# Fitting a nanobody to a greasy, acidic surface

How does a binder cover exposed hydrocarbon while satisfying the charges beside it? This site on a Streptomyces carrier domain-containing protein mixes nonpolar side chains, which tend to shed water, with carboxylates, which are costly to bury without a partner.

Target sequence: MIDADRVLFDGVTGAIRKAKQMNGDPGDYEITPASRLDADLAMDSLDHVAMLVAIEEEFGVIASDEDFALGSVTTVADVMDVVRRLTDVPRH

Starting nanobody: QVQLQESGGGLVQAGGSLRLSCAASGRTSRIKVMGWFRQAPGKEREFVATIFLKSGNTYYTDSVKGRFTISRDNAKNTVYLQMNSLKPDDTAVYYCAAAEQYLFEVENEELYDYWGQGTQVTVSS

Structure prediction before any mutation:
């Protein structure tokens, strides 16, 4: 059985890697749900904008800086939670 | 609005290979996911493989991992299922399916919006 959280994680990490590649970072980081966007993945403001665009393209959602600007969006898992809200993904 | 046409089915000996194609036509720009299901005689239809068209991410049922490869040609609105090392248990009607929504439960056939008519694959021993 294919885990919906795995599908979500793959989509989010793909968007992050695409964002970093667009900004010239080769992106060979290991990414886990606990990875911190700024501290572990070294994401800057351009990376965050590129990630937002990549998320919109992959998941077919409309997202804004407000969706990601709260102090509670600091890890990959936090990004996954935002995408869940925007797509209403079932959780088990 | 979207029509799916499978091709490439047939009869093959065990250990052989086949490549299935599924061409999408109509209003295809909103399709996010395409995949394959199969139904063996007397059994329920089951998930085989799916691909997310934008990212290229792929998922397979356990029994086909390492033997089947799903791929896409977005310019032709077509997905392929390369089936290698075929076994008699792979005998089924293979259906192409597509969804306009991003699916997290990729095995749930009820979430797929469009279906092809199916193509028969028969693997003899």
């Amino acid at each position: 059985m294919i885990d919906a959280d795995r599908v979500l994680f793959d989509g989010v990490t793909g968007a992050i890697r695409k964002a970093k590649q667009m900004n010239g970072d080769p992106g060979d980081y290991e990414i886990t749900p606990a990875s911190r966007l700024d501290a572990d993945l070294a994401m800057d403001s351009l990376d965050h904008v590129a990630m937002l665009v990549a998320i919109e393209e992959e998941f077919g959602v409309i997202a804004s800086d407000e969706d990601f600007a709260l102090g509670s969006v600091t890890t990959v898992a936090d990004v996954m939670d935002v995408v869940r809200r925007l797509t209403d993904v079932p959780r088990h | 609005q979207v029509q799916l046409q499978e091709s490439g089915g047939g009869l093959v000996q065990a250990g052989g290979s086949l490549r299935l194609s599924c061409a999408a036509s109509g209003r295809t720009s909103r399709i996010k996911v395409m995949g394959w299901f199969r139904q063996a005689p007397g059994k329920e239809r089951e998930f085989v493989a799916t691909i997310f068209l934008k990212s290229g991410n792929t998922y397979y049922t356990d029994s086909v991992k390492g033997r089947f490869t799903i791929s896409r040609d977005n310019a032709k609105n077509t997905v392929y299922l390369q089936m290698n090392s075929l076994k008699p248990d792979d005998t089924a009607v293979y259906y192409c399916a597509a969804a306009e929504q991003y699916l997290f439960e990729v095995e749930n056939e009820e979430l797929y919006d469009y279906w092809g008519q199916g193509t028969q694959v028969t693997v003899s021993s």

Numbering runs sequentially along each chain, without an antibody scheme. All structures and outcomes here are computed rather than measured, so real binding may differ.

At the start, the binder's CDR3 loop sets Phe104 among nonpolar target residues and hydrogen-bonds to target Glu58 through Tyr102. In CDR2, binder Ser55 also bonds to that glutamate, and binder Tyr59 to target Asp10. Binder Phe47, Val106 and Glu107 gather around target Ile2.

Each candidate carries mutations in the binder and is compared with the template, the best design so far.

## Candidate 1

Q: What happens when Phe104, in CDR3, changes to Tyr?

A: Predicted binding is sharply reduced. The ring stays against target Ala4, Val7 and Leu8 but exchanges Phe59, Thr87 and Val89 for Arg84. Binder Tyr102 also loses its hydrogen bond to target Glu58. In this setting, the added hydroxyl seems to unseat the loop.

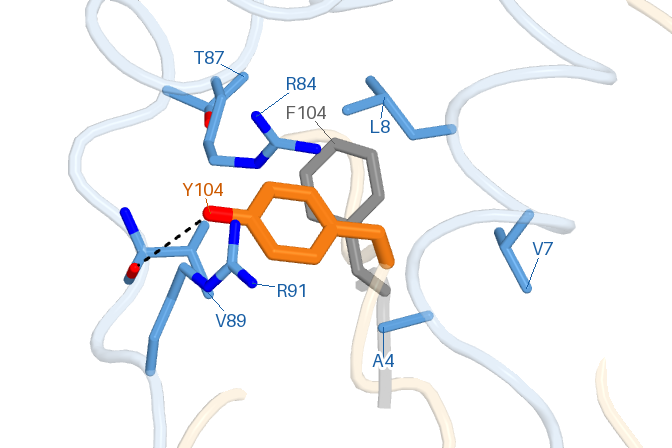
Phe104 to Tyr near target Ala4, Val7, Leu8 and Arg84, with the old side chain gray, the new one orange and target residues blue. Here and below, any dashes link polar atoms that lie close in one sampled model; the discussion ignores those that don't recur across predictions.

## Candidate 2

Q: How does Asn57 to Arg in CDR2 fare alongside Tyr102 to Phe in CDR3?

A: Predicted binding is essentially unchanged, and the template stays. Binder Arg57 reaches farther than Asn, lying against target Asp10 and forming a salt bridge with Glu58. That glutamate, however, loses its hydrogen bonds from binder positions 55 and 102. Gains and losses may cancel.

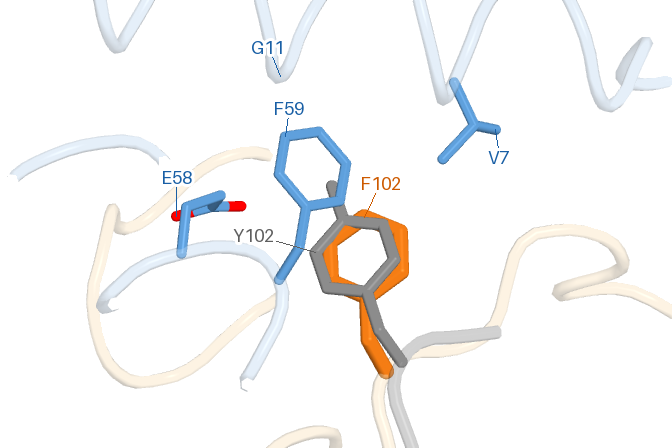
Tyr102 to Phe near target Val7, Glu58 and Phe59.

## Candidate 3

Q: What does Tyr59 to Arg do in CDR2?

A: It is predicted to diminish binding greatly, and no reliable complex emerges. Binder Tyr59 covers target Ile2 and Val7 while hydrogen-bonding to Asp10. Arginine could pair with the acid, but probably cannot replace the ring's packing.

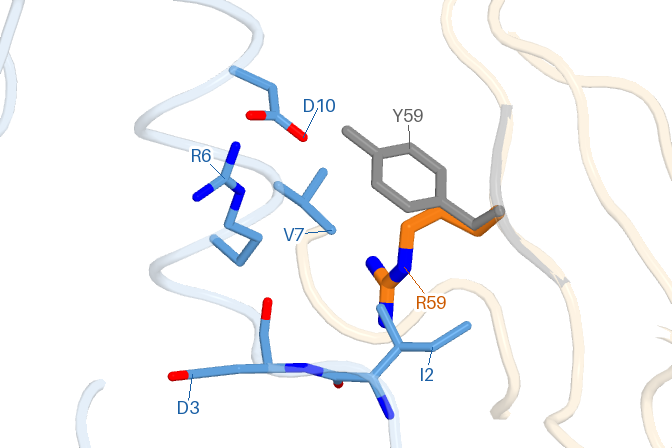
Tyr59 to Arg, laid onto the template's pose, near target Ile2, Val7 and Asp10.

## Candidate 4

Q: What follows from Phe104 to Ile?

A: This candidate scores below the template. Of the ring's target partners, isoleucine retains only Ala4 and Leu8. Binder Ser55 and Tyr102 release target Glu58, although new backbone hydrogen bonds appear nearby. A shorter, branched side chain apparently covers this patch less well.

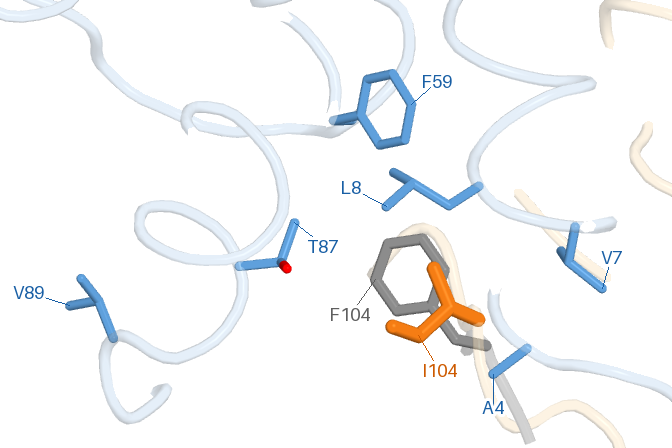
Phe104 to Ile near target Ala4, Leu8, Phe59 and Thr87.

## Candidate 5

Q: How does CDR3 respond to Tyr102 to Thr with Glu105 to Phe?

A: Predicted binding falls steeply, leaving the pose uncertain. Threonine is probably too short to mimic binder Tyr102 against target Glu58 and Phe59. Binder Glu105 has no stable target partner, but replacing it could alter the loop's shape, so either mutation may be responsible.

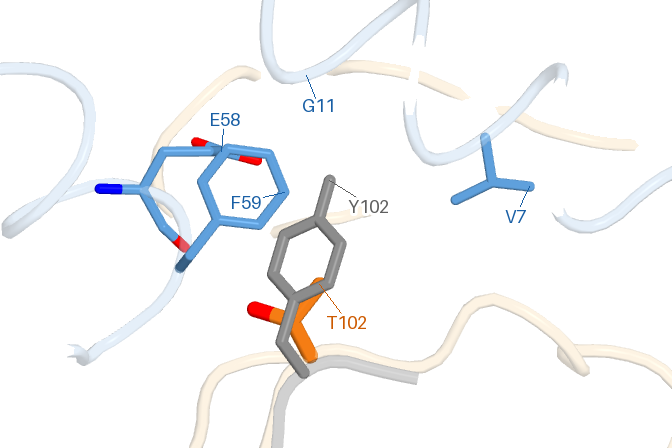
Tyr102 to Thr, laid onto the template's pose, near target Glu58 and Phe59.

## Candidate 6

Q: What comes of pairing Leu103 to Trp with Phe104 to Val in CDR3?

A: Predicted binding is reduced. Binder Leu103 only grazes target Val7, whereas Trp103 rests on target Thr87 and Asp88. Meanwhile, binder Val104 falls short of target Phe59, Thr87 and Val89, and binder Tyr102 loses its bond to target Glu58. The added bulk seemingly fails to compensate.

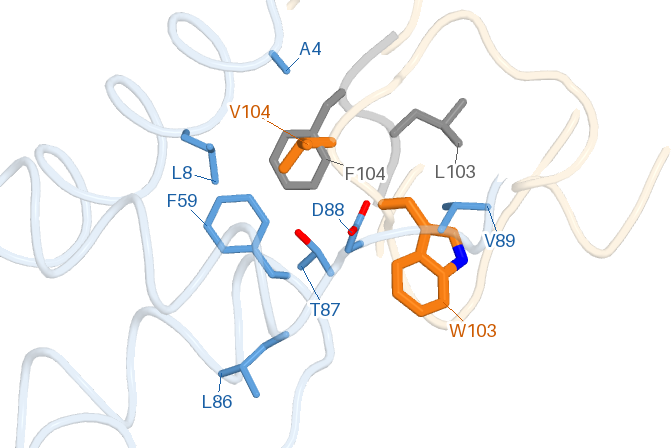
Phe104 to Val and Leu103 to Trp near target Leu8, Thr87 and Asp88.

## Candidate 7

Q: What is the effect of Lys54 to Ala in CDR2 with Tyr102 to His?

A: Predicted binding is improved, and this candidate becomes the template. Binder Ala54 nestles against target Glu57, which the lysine hardly reaches, and binder Lys32 gains a hydrogen bond to that residue's backbone. Binder His102 still lies on target Glu58 and Phe59, without tyrosine's hydrogen bond. Smaller side chains may allow a closer fit, though neither mutation is tested alone.

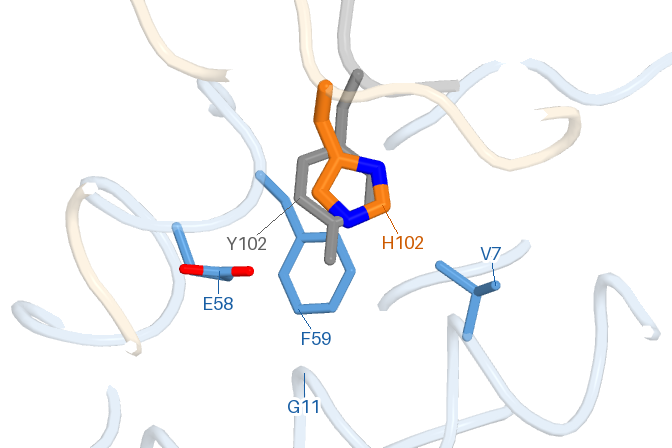
Tyr102 to His near target Glu58 and Phe59.

## Candidate 8

Q: How does Ser55 to Asp in CDR2 combine with Phe104 to Pro?

A: The pair scores far below the template, with no dependable pose. Aspartate puts a negative charge where binder Ser55 bonds to target Glu58, inviting repulsion. Proline removes the ring from target Leu8 and Phe59 and constrains the loop. Both are plausible causes.

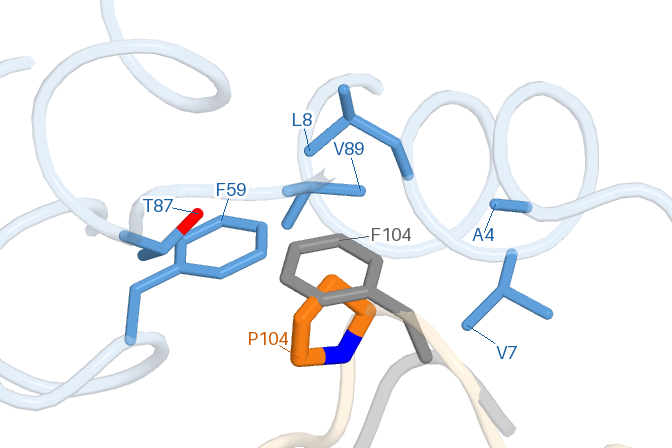
Phe104 to Pro near target Val7, Leu8 and Phe59.

## Candidate 9

Q: What if Asn57 to Lys, Tyr59 to His and His102 to Lys arrive together?

A: Predicted binding is greatly reduced, and the binder's placement becomes unclear. In the template, binder Asn57 bonds to the backbone of target Asp10, binder Tyr59 to its side chain, and binder His102 rests on target Phe59. Added positive charge apparently cannot replace these fitted contacts, though the blame cannot be divided.

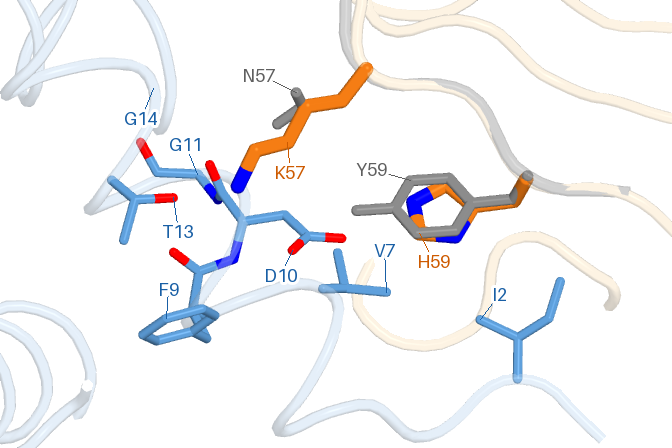
Asn57 to Lys and Tyr59 to His, laid onto the template's pose, near target Ile2, Val7 and Asp10.

## Candidate 10

Q: What does Ser55 to Lys do by itself?

A: It is predicted to diminish binding markedly. Binder Ser55 holds target Glu58 through both backbone and side chain, but lysine forms no salt bridge there and lies against target Gly14 instead. Binder Ala54 and Asn57 lose contacts too, while His102 picks up a bond to the glutamate. Serine's short reach probably suits this tight spot.

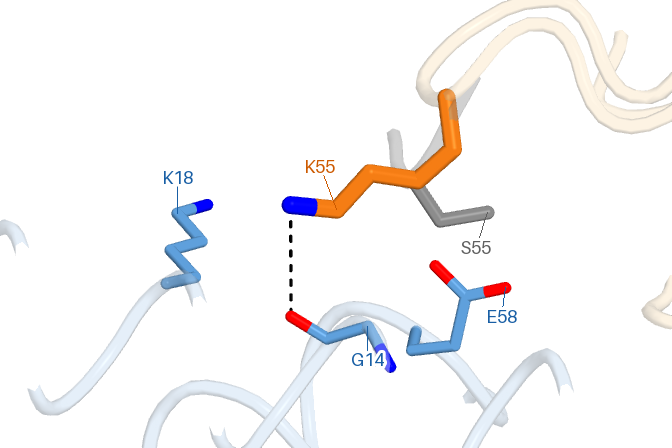
Ser55 to Lys near target Gly14, Lys18 and Glu58.

## Candidate 11

Q: Where do Asn57 to Arg, Tyr59 to Ile and Phe104 to Tyr lead?

A: The candidate scores well below the template. Binder Arg57 forms a salt bridge with target Glu58, and binder Tyr104 a hydrogen bond with target Thr87. Yet binder Ile59, while covering target Ile2 and Val7, cannot bond to Asp10, and binder Ser55 loses its backbone bond to target Glu58. These losses may outweigh the gains.

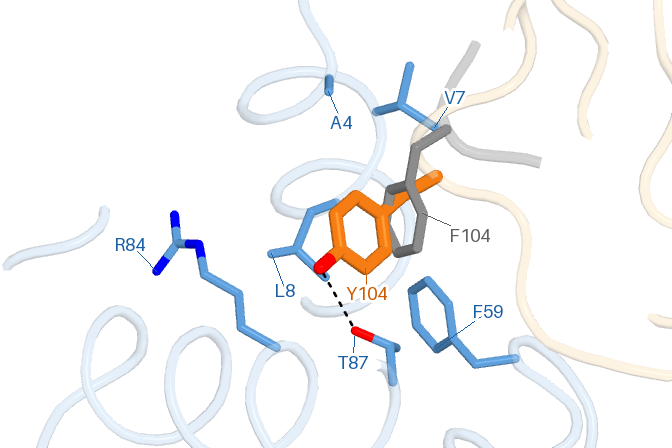
Phe104 to Tyr near target Leu8, Arg84 and Thr87.

## Candidate 12

Q: And what of Ala54 to Gly, His102 to Tyr and Phe104 to Tyr?

A: Predicted binding is about the same, so the template is kept. Binder Tyr104 preserves phenylalanine's packing, including target Phe59, and bonds to Thr87. Binder Gly54 gives up target Glu57, and contacts with target Asp10 thin out. The cost of tyrosine at 104 thus seems to depend on its surroundings.

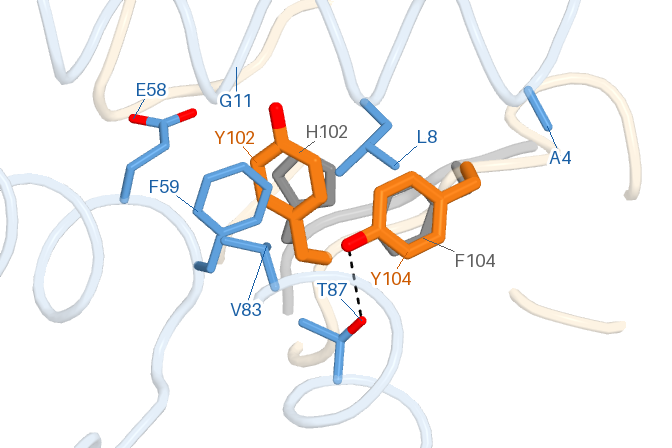
Phe104 to Tyr and His102 to Tyr near target Leu8, Phe59 and Thr87.

## Candidate 13

Q: How does Lys32 to Asn in CDR1 fare with His102 to Tyr and Phe104 to Glu?

A: Predicted binding drops. Binder Glu104 keeps only target Ala4, and its carboxylate probably suits the nonpolar patch poorly. Binder Tyr102 shifts onto target Val7 and Thr87, while binder Asn32 bonds to the backbone of target Glu58 instead of Glu57. These adjustments apparently fall short.

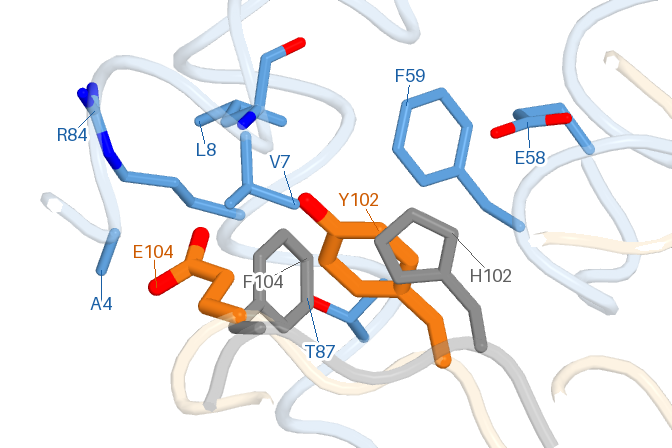
Phe104 to Glu and His102 to Tyr near target Ala4, Val7 and Thr87.

## Candidate 14

Q: What results from Lys32 to Tyr with Tyr59 to Arg?

A: Predicted binding is far weaker, with no convincing pose. The mutations remove binder Lys32's amine from target Glu57 and binder Tyr59's ring from target Ile2, Val7 and Asp10. Arg59 alone has a similar effect in candidate 3, so little can be inferred about Tyr32.

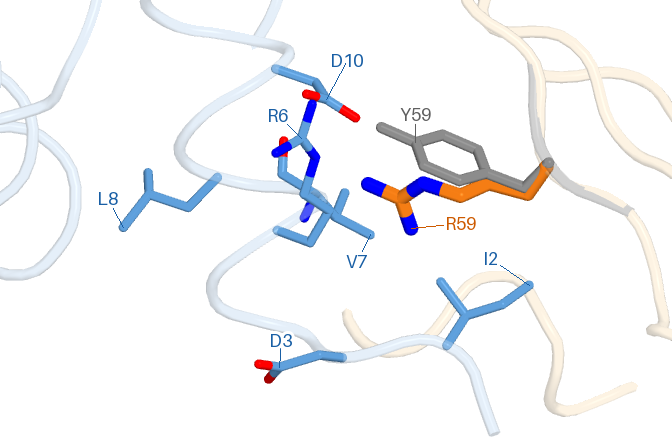
Tyr59 to Arg, laid onto the template's pose, near target Ile2, Val7 and Asp10.

## Candidate 15

Q: What happens with Lys32 to Ile alone?

A: This mutation is predicted to boost binding and enters the template. Binder position 32 trades its hydrogen bond to the backbone of target Glu57 for packing against target Phe59. Binder Phe52, Gln101 and His102 gain contacts with target Glu58, Arg91 and Thr87, respectively. Covering an aromatic ring is plausibly worth more than a bond that water can also supply.

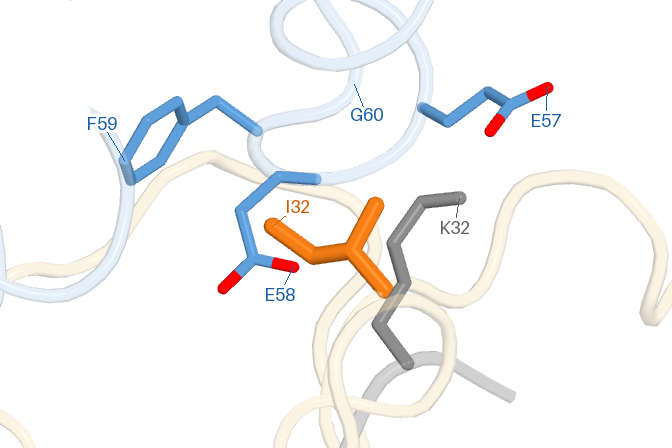
Lys32 to Ile near target Glu57, Glu58, Phe59 and Gly60.

## Candidate 16

Q: How do Phe52 to Tyr in CDR2, Gln101 to Leu in CDR3 and Phe104 to Lys play out?

A: Together they score above the template and are carried forward. Binder Lys104 leaves the nonpolar patch for a salt bridge with target Asp88. Binder Leu101 gives up glutamine's bond to target Arg91 and settles on Thr87. Binder Tyr52 stays on target Val7 and Glu58, while binder Ile32 extends over target Glu58 and Gly60. The charge pair and new packing may repay the lost ring, but no mutation earns the credit alone.

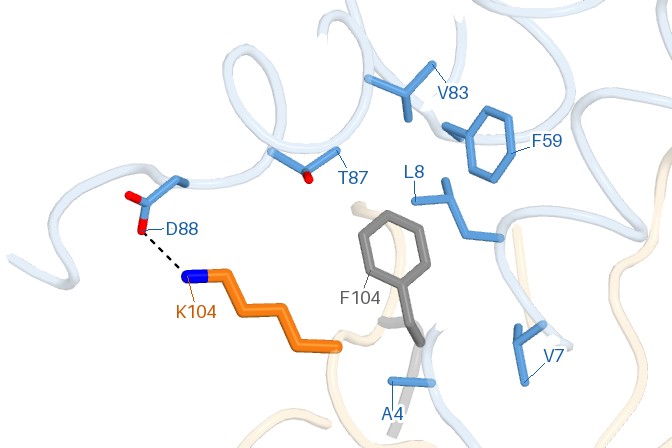
Phe104 to Lys near target Leu8, Thr87 and Asp88.

## Candidate 17

Q: What follows from Ala54 to Pro, with Glu100 to Gln and Leu111 to Phe in CDR3?

A: Predicted binding is severely reduced, and no pose is trustworthy. Binder Ala54 sits against target Glu57, where proline might distort the loop. Binder Glu100 and Leu111 merely skim the target, so the contacts do not settle the cause.

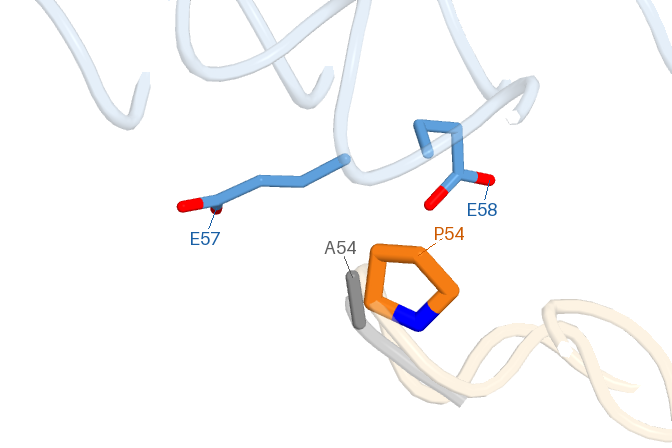
Ala54 to Pro, laid onto the template's pose, near target Glu57 and Glu58.

## Candidate 18

Q: What does Tyr52 to Asp do?

A: It scores far below the template and yields no reliable complex. Binder Tyr52 lies across target Val7 and Glu58. Aspartate probably leaves the valine uncovered while repelling the glutamate.

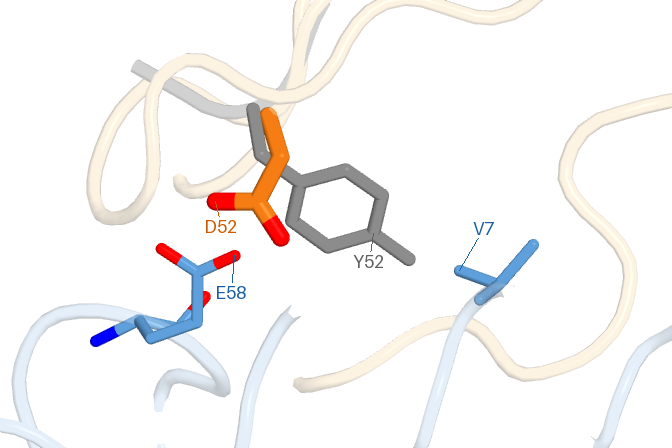
Tyr52 to Asp, laid onto the template's pose, near target Val7 and Glu58.

## What this target wants

Candidate 16 is the best overall, with a confidently modelled interface and predicted binding far above the start. It carries Lys32 to Ile, Phe52 to Tyr, Lys54 to Ala, Gln101 to Leu, Tyr102 to His and Phe104 to Lys.

Final nanobody: QVQLQESGGGLVQAGGSLRLSCAASGRTSRIIVMGWFRQAPGKEREFVATIYLASGNTYYTDSVKGRFTISRDNAKNTVYLQMNSLKPDDTAVYYCAAAELHLKEVENEELYDYWGQGTQVTVSS

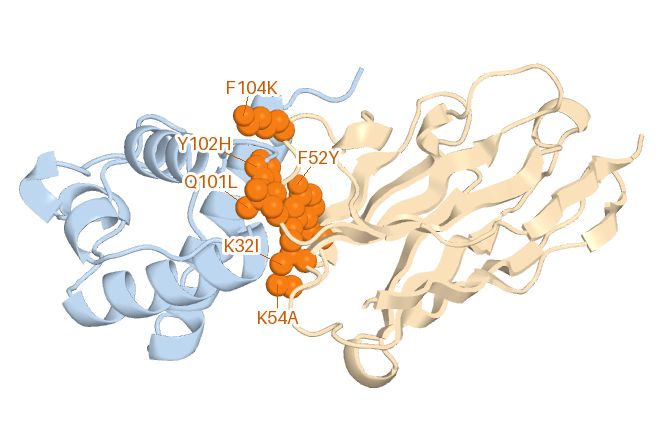
The final complex, with the target pale blue, the binder pale orange and side chains that differ from the start as orange spheres.

The predictions favor nonpolar cover with precisely placed polar groups. In the binder's CDR2, that means an aromatic ring at 52 over target Val7, a small serine at 55 bonding to target Glu58, and tyrosine at 59 spanning target Ile2, Val7 and Asp10. Binder Phe47, Val106 and Glu107 remain around target Ile2, though untested by mutation.

Target Phe59 is well served by a nonpolar side chain at binder position 32 and a ring at 102. Binder position 104 can cover the nonpolar patch with phenylalanine or, alongside Tyr52 and Leu101, reach target Asp88 with lysine.

The predictions disfavor acids at binder positions 52, 55 and 104 and smaller aliphatic residues or proline at 104, although several of these appear only in combinations. They also disfavor lysine at 55 and arginine at 59: even on this acidic target, positive charge appears useful only where it reaches a partner and the surrounding fit holds.